# Reading a nanobody interface on RaiA

The target is the bacterial ribosome-associated translation inhibitor RaiA: MRIDLTGTNIEINGELRALVAKRFAKIKRRVPEDVHCEVILAEEHNPKIAEGQKAEANLHIKGGTINAKAHERDMAAAVGRIADEVVRQLNRRGDRARARSRAGADTIRHGHPGSAV

The starting binder is a nanobody: QVQLVESGGGLVQAGGSLRLSCAASGRTFSRLSMGWFRQAPGKEREFVAAIFSEGGSTYYADSVKGRFTISRDNAKNTVYLQMNSLKPEDTAVYYCAAWEIKPRGPNKYTITYYWGQGTQVTVSS

Backbone model:
Amino acid sequence: MRIDLTGTNIEINGELRALVAKRFAKIKRRVPEDVHCEVILAEEHNPKIAEGQKAEANLHIKGGTINAKAHERDMAAAVGRIADEVVRQLNRRGDRARARSRAGADTIRHGHPGSAV
Amino acid sequence: QVQLVESGGGLVQAGGSLRLSCAASGRTFSRLSMGWFRQAPGKEREFVAAIFSEGGSTYYADSVKGRFTISRDNAKNTVYLQMNSLKPEDTAVYYCAAWEIKPRGPNKYTITYYWGQGTQVTVSS
């Protein structure tokens, strides 16, 4: 998996890079090796918006794109929420795919999180 | 590319210790950030510890702070996880992970991940 990280109206410093890398690491186990994810971090300019820290993820997988967006007061919270939402949507896709192709499925054959799929 | 091989897993009694090793082969080890994740049966994979290549900063999950220590040996291209005061809830498959963070332009970065195949740790009562 590859993540392209972009900042808009916010500096992507070392702390933010480390945060994204840490939070998104768990996604790799659920996707093919060649999967691409876009992560966009932004700060809202409008001072009337209390939750001005925005994060968006677009995970491009076979069969479509998973999108997750979050608005928080804190960028760490926003990044955490989009990472969790991407995992949640991946689980839903895995569940539907397994329901359609039940024959021969083995949820534990590789020592991966087989019980979660 | 990068290949990661874990070792040092096994069966240990509660309160005991184990040291996991992850040997990296391939490209420049000193530029890799590395870490450990674990997955118990029926649970989602969770972060355990990481050591970043830049600055050598370390990070731990709250559940392991004070008990686990991550370290690296650049001469051996190896990352270690020293696990002390082990509890039954530490039972899991432990996965080594590595990542590179490369600039792609102003305020743009690419993060690439590599994973090992995992090593079993079992902590008995």

The site combines the target's first strand (Met1 to Thr8), the following loop (Ile10 to Ile12) and a helix face (Gly14 to Lys26), with Arg29 just beyond. The nanobody's CDR3 runs along the strand, pairing backbone to backbone, while its side chains, CDR2 and framework meet the helix.

Every structure and binding effect here comes from computation, with no experiment behind it. Residues are numbered sequentially along each chain, without an antibody numbering scheme. Each mutant is made from, and compared with, the best design so far, called the template.

## 1. Tyr109→Asn

Per the model, Tyr109→Asn probably lowers affinity for the target sharply. In the template, this CDR3 tyrosine pairs its backbone with target Leu5, rests against target Ile12 and Arg17, and hydrogen-bonds to that arginine. The mutant has no reliably predicted binding mode. A short amide presumably cannot cover the surface that the ring does.

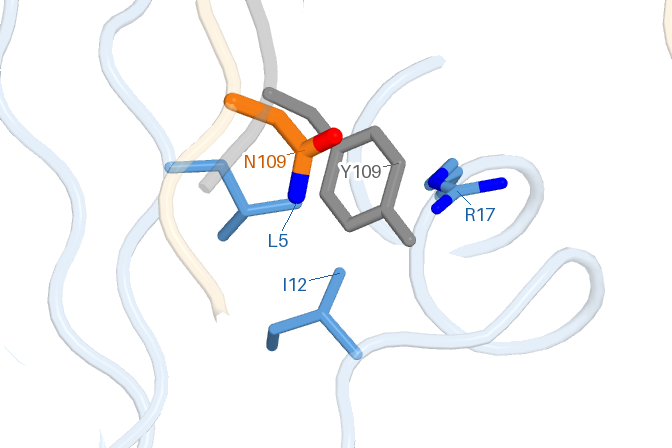
Tyr109→Asn beside target Leu5, Ile12 and Arg17, with the old side chain gray, the new one orange and target residues blue. Only one of the repeated predictions is pictured each time, with dashes for its possible hydrogen bonds; some don't hold up in repeat predictions, and the text doesn't count them.

## 2. Tyr109→Arg

I read Tyr109→Arg as a large predicted loss for binding. The model again finds no convincing placement. Arginine has ample reach, but it would bring a positive charge near target Arg17 and is probably a poor partner for nonpolar Ile12.

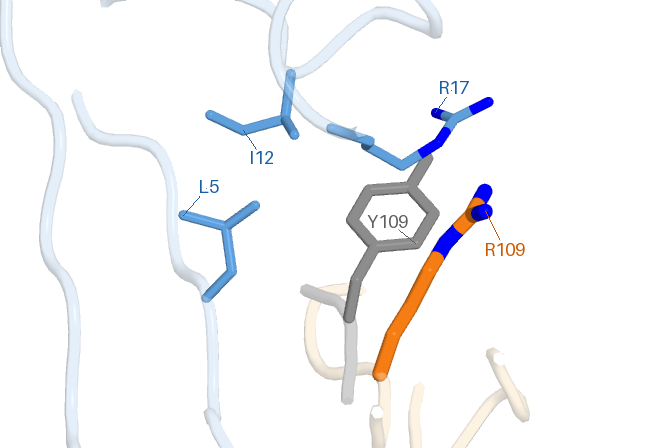
Tyr109→Arg laid onto the template's pose, with target Leu5, Ile12 and Arg17.

## 3. Tyr59→His/Thr110→Val/Thr112→Asp

For binding to the target, Tyr59→His/Thr110→Val/Thr112→Asp is predicted to be beneficial. In CDR3, Thr112 only grazes target Met1, whereas Asp112 forms a salt bridge with target Arg2. Val110 keeps the threonine's contact with Arg2 but gives up its hydrogen bond to target Asp4. In CDR2, Tyr59 brushes target Lys22, and His59 has no consistent partner.

The salt bridge is a plausible source of the gain, even though binder Lys102 now brings a like charge near Arg2. With three simultaneous mutations, however, none can take the credit. This mutant becomes the template.

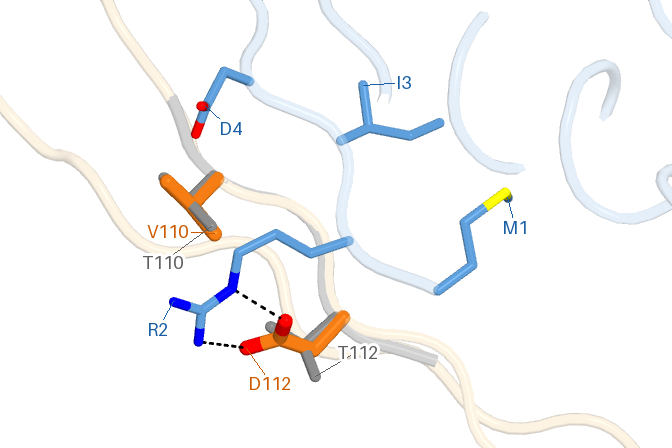
Thr110→Val/Thr112→Asp beside target Met1, Arg2, Ile3 and Asp4.

## 4. Phe52→Tyr/Asn107→Asp/Tyr109→Lys

The model suggests that Phe52→Tyr/Asn107→Asp/Tyr109→Lys greatly weakens binding. No dependable complex emerges. In the template, CDR2 Phe52 lies on target Ala18, and CDR3 Asn107 hydrogen-bonds to the backbone of target Gly7, Ile10 and Ile12. Aspartate lacks the amide that can donate such bonds, and Lys109 recalls the charge of mutant 2. Either could be responsible.

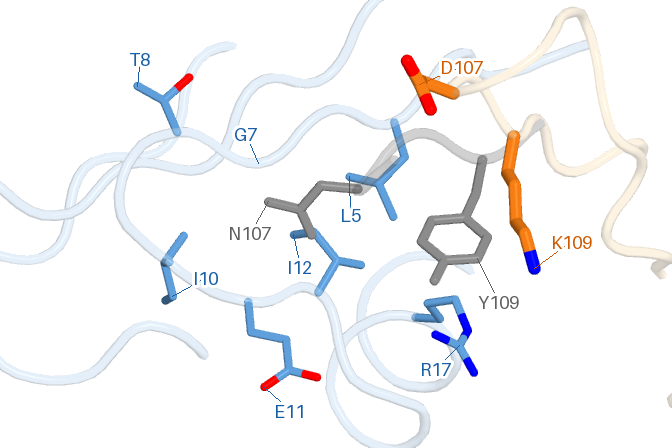
Asn107→Asp/Tyr109→Lys laid onto the template's pose, with target Leu5, Gly7, Ile10, Ile12 and Arg17.

## 5. Ile101→Gln/Lys102→Glu/Val110→Tyr

The way I see the prediction, Ile101→Gln/Lys102→Glu/Val110→Tyr is a major loss for binding. These CDR3 positions face two target arginines: Ile101 leans on Arg17, Val110 touches Arg2, and Lys102 lies near Arg2. Glu102 should in principle relieve a repulsion, yet the mutant cannot be placed with confidence. Polarity at 101 or bulk at 110 may outweigh any such benefit.

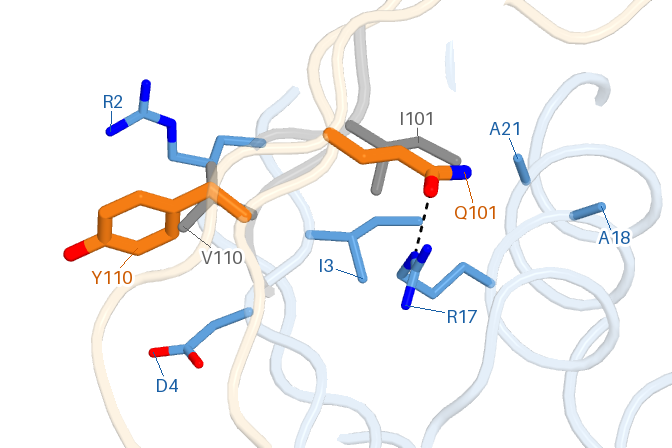
Val110→Tyr/Ile101→Gln with target Arg2, Asp4, Arg17 and Ala21.

## 6. Ile101→Val/Tyr109→His/Tyr113→Trp

For modelled binding, Ile101→Val/Tyr109→His/Tyr113→Trp is very harmful. The template's CDR3 Tyr113 pairs with the backbone of target Met1, contacts Met1, Ile3, Ala21, Phe24 and Ala25, and hydrogen-bonds to the Ala21 backbone. Tryptophan might crowd this space, while Val101 and His109 offer less nonpolar surface to target Arg17. Without a trustworthy structure, these remain possibilities.

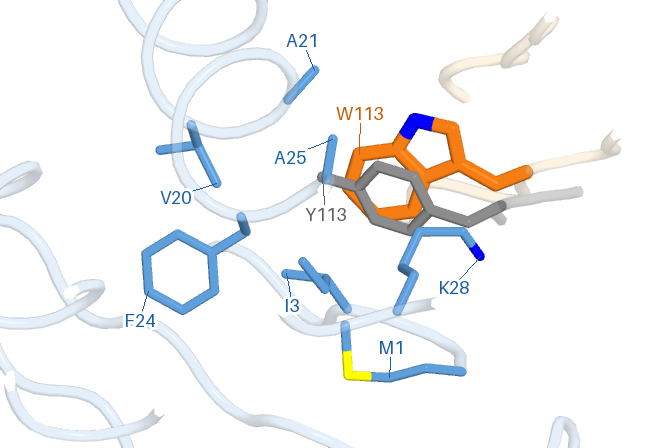
Tyr113→Trp among target Met1, Ile3, Ala21, Phe24 and Ala25.

## 7. Tyr109→Leu

Per the model, Tyr109→Leu probably cuts affinity substantially. Leucine is nonpolar and uncharged, but it too leaves the binding mode unresolved. Hydrophobicity alone therefore seems insufficient: a branched side chain may fit target Ile12 and Arg17 less well than a flat ring.

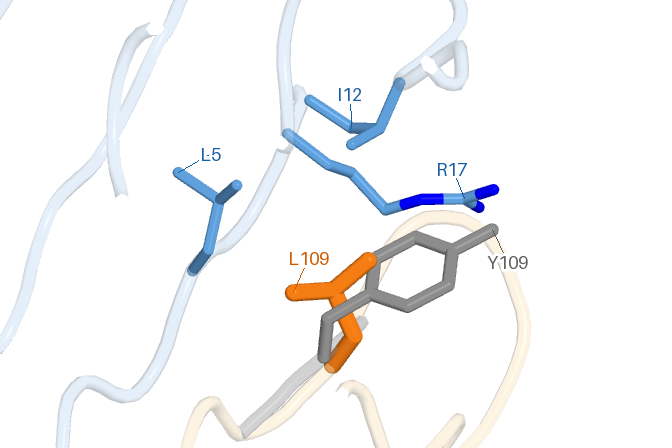
Tyr109→Leu with target Leu5, Ile12 and Arg17.

## 8. Phe52→Val/Tyr109→Lys/Tyr113→Ala

I take Phe52→Val/Tyr109→Lys/Tyr113→Ala to be a heavy computed loss for binding. Three rings that touch the target helix disappear at once, and no credible complex is found. Since single substitutions at 109 already do comparable damage, we learn little about positions 52 and 113.

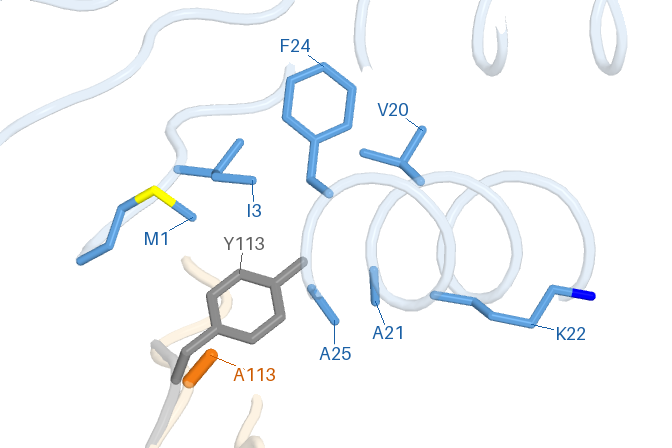
Tyr113→Ala laid onto the template's pose, with target Met1, Ile3, Ala21, Phe24 and Ala25.

## 9. Ile101→Trp/Asn107→Gln/Tyr109→Trp

For binding to the target, Ile101→Trp/Asn107→Gln/Tyr109→Trp is expected to be strongly detrimental. Here there is a structure to inspect. Trp101 adds contacts with target Leu5, Val20 and Ala21 and a hydrogen bond to the Arg17 backbone. Trp109 retains the tyrosine's packing but loses its bond to Arg17. Binder Tyr113 trades contact with target Met1 for Lys28.

Gln107 keeps the backbone pairing with target Gly7 and touches Glu11, but of the asparagine's three further bonds to the target backbone, only that to Ile12 survives. The longer side chain may fit the loop poorly, or the tryptophans may crowd each other. Extra contacts need not improve a design.

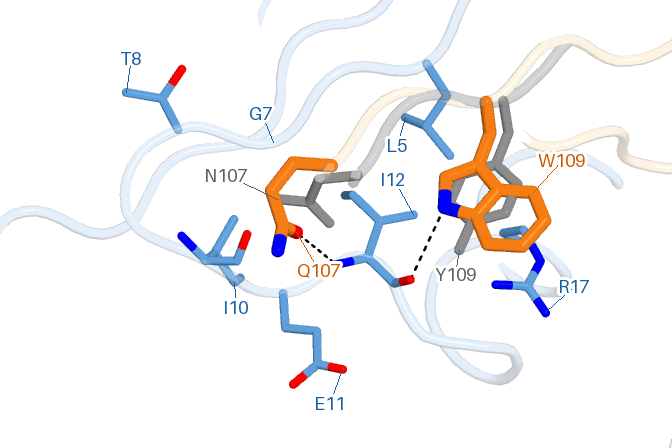
Asn107→Gln/Tyr109→Trp with target Leu5, Gly7, Ile10, Glu11, Ile12 and Arg17.

## 10. Ile111→Tyr

According to the model, Ile111→Tyr probably lowers affinity steeply. CDR3 Ile111 pairs with the backbone of target Ile3 and nestles between that residue and target Ala21, where strand meets helix. The mutant's placement is uncertain, plausibly because tyrosine is too large for this nonpolar space.

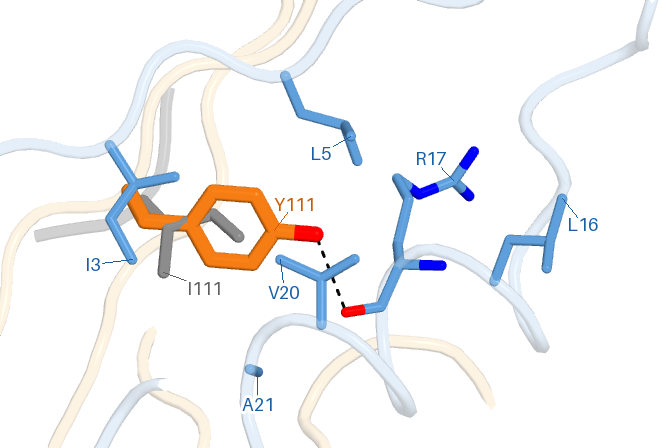
Ile111→Tyr among target Ile3, Leu5, Val20 and Ala21.

## 11. Tyr109→Phe

The way I see it, Tyr109→Phe is a non-event for predicted binding. Phenylalanine preserves the pairing with target Leu5 and the packing against Ile12 and Arg17, losing only the hydrogen bond to Arg17. Alongside the asparagine, arginine and leucine results, this suggests that the ring matters and the hydroxyl is dispensable. The template keeps Tyr109.

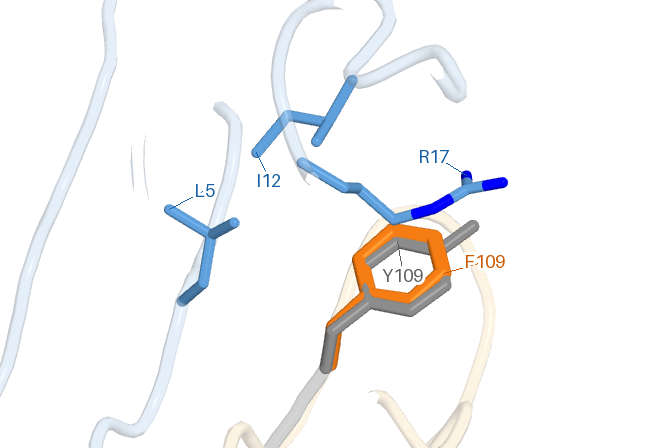
Tyr109→Phe with target Leu5, Ile12 and Arg17.

## 12. Ile101→Thr

For computed binding, Ile101→Thr is harmful. Both residues touch target Arg17, so the contacts alone do not explain the decline. Threonine, being smaller and more polar, may cover the arginine's hydrocarbon stem less effectively.

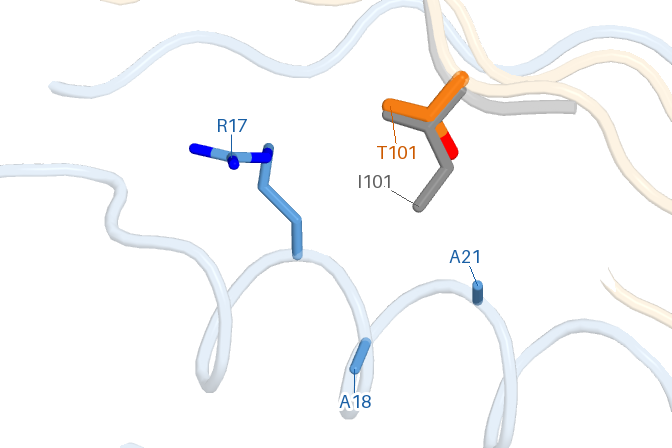
Ile101→Thr with target Arg17, Ala18 and Ala21.

## 13. Asn107→Tyr/Tyr109→Phe/Asp112→Asn

Per the model, Asn107→Tyr/Tyr109→Phe/Asp112→Asn probably costs much of the affinity. No reliable arrangement is predicted. Phe109 is tolerated alone, so suspicion falls on the other two mutations. Tyr107 removes the amide that engages the target loop, and Asn112 removes the charge that pairs with target Arg2.

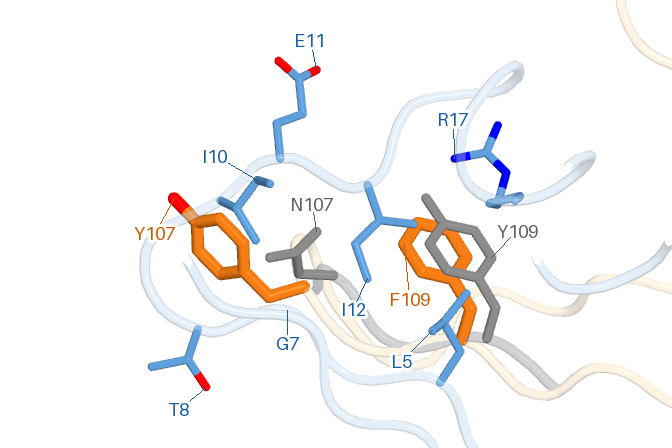
Asn107→Tyr/Tyr109→Phe with target Leu5, Gly7, Ile10, Ile12 and Arg17.

## 14. Tyr113→Thr

I read Tyr113→Thr as a large predicted gain for binding. Threonine keeps the backbone pairing with target Met1 but surrenders all of the tyrosine's side-chain contacts. Meanwhile, binder Trp99, also in CDR3, gains a hydrogen bond to the backbone of target Ala21 and packs against Ala25, two roles that Tyr113 holds in the template.

The smaller residue seems to let Trp99 settle against the helix, and threonine also suits a strand conformation. A residue with many contacts can still be obstructing a neighbor. This mutant becomes the template.

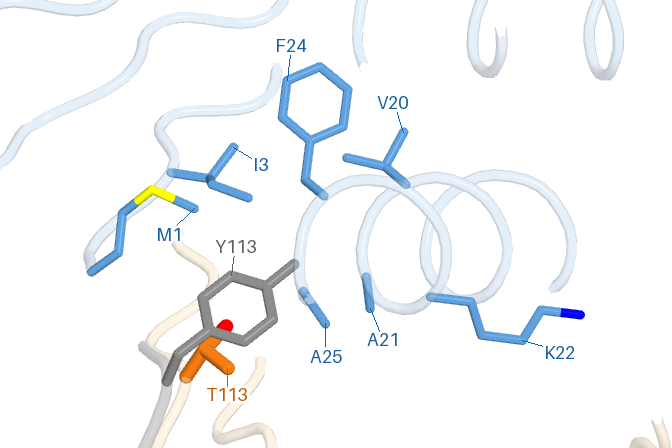
Tyr113→Thr with target Met1, Ile3, Ala21, Phe24 and Ala25.

## 15. Thr113→Lys

For binding to the target, Thr113→Lys is predicted to be severely harmful. The template pairs with target Met1 here, but the mutant yields no well-defined complex. A long, charged side chain may crowd binder Trp99 and sit poorly against this largely nonpolar patch of the target.

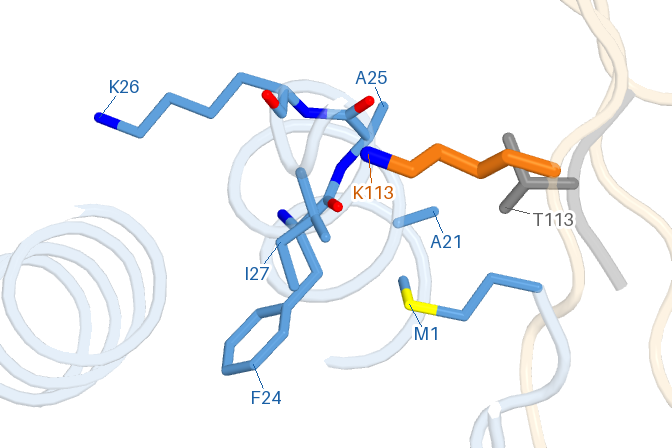
Thr113→Lys laid onto the template's pose, with target Met1, Ala21, Phe24 and Ala25.

## What RaiA asks of a binder

The best design overall is mutant 14, carrying Tyr59→His/Thr110→Val/Thr112→Asp/Tyr113→Thr: QVQLVESGGGLVQAGGSLRLSCAASGRTFSRLSMGWFRQAPGKEREFVAAIFSEGGSTHYADSVKGRFTISRDNAKNTVYLQMNSLKPEDTAVYYCAAWEIKPRGPNKYVIDTYWGQGTQVTVSS

Its interface is modelled with confidence, and its predicted binding is far better than that of the starting nanobody. In this complex, binder His59 hydrogen-bonds to target Lys22, and binder Glu54 forms a salt bridge with target Arg17.

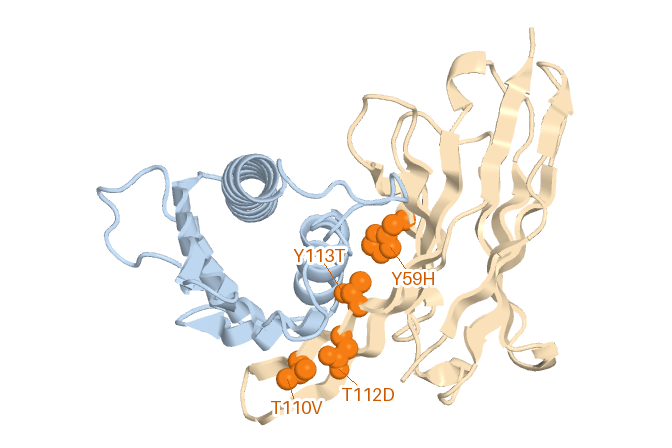
The final complex, with the target pale blue, the binder pale orange and side chains that differ from the start as orange spheres.

The predictions favor a CDR3 that pairs with the target's first strand through binder positions 107, 109, 111 and 113. Position 109 wants tyrosine or phenylalanine against target Ile12 and Arg17. Position 111 suits a compact hydrophobic residue such as isoleucine, and 101 prefers isoleucine to threonine. Position 113 does best with threonine, apparently leaving the helix to Trp99. Asn107 at the target loop and Asp112 beside target Arg2 also look worth keeping, although both are changed only in combinations.

The predictions argue against asparagine, arginine or leucine at 109, tyrosine at 111 and lysine at 113. More broadly, they discourage adding bulk merely to make more contacts.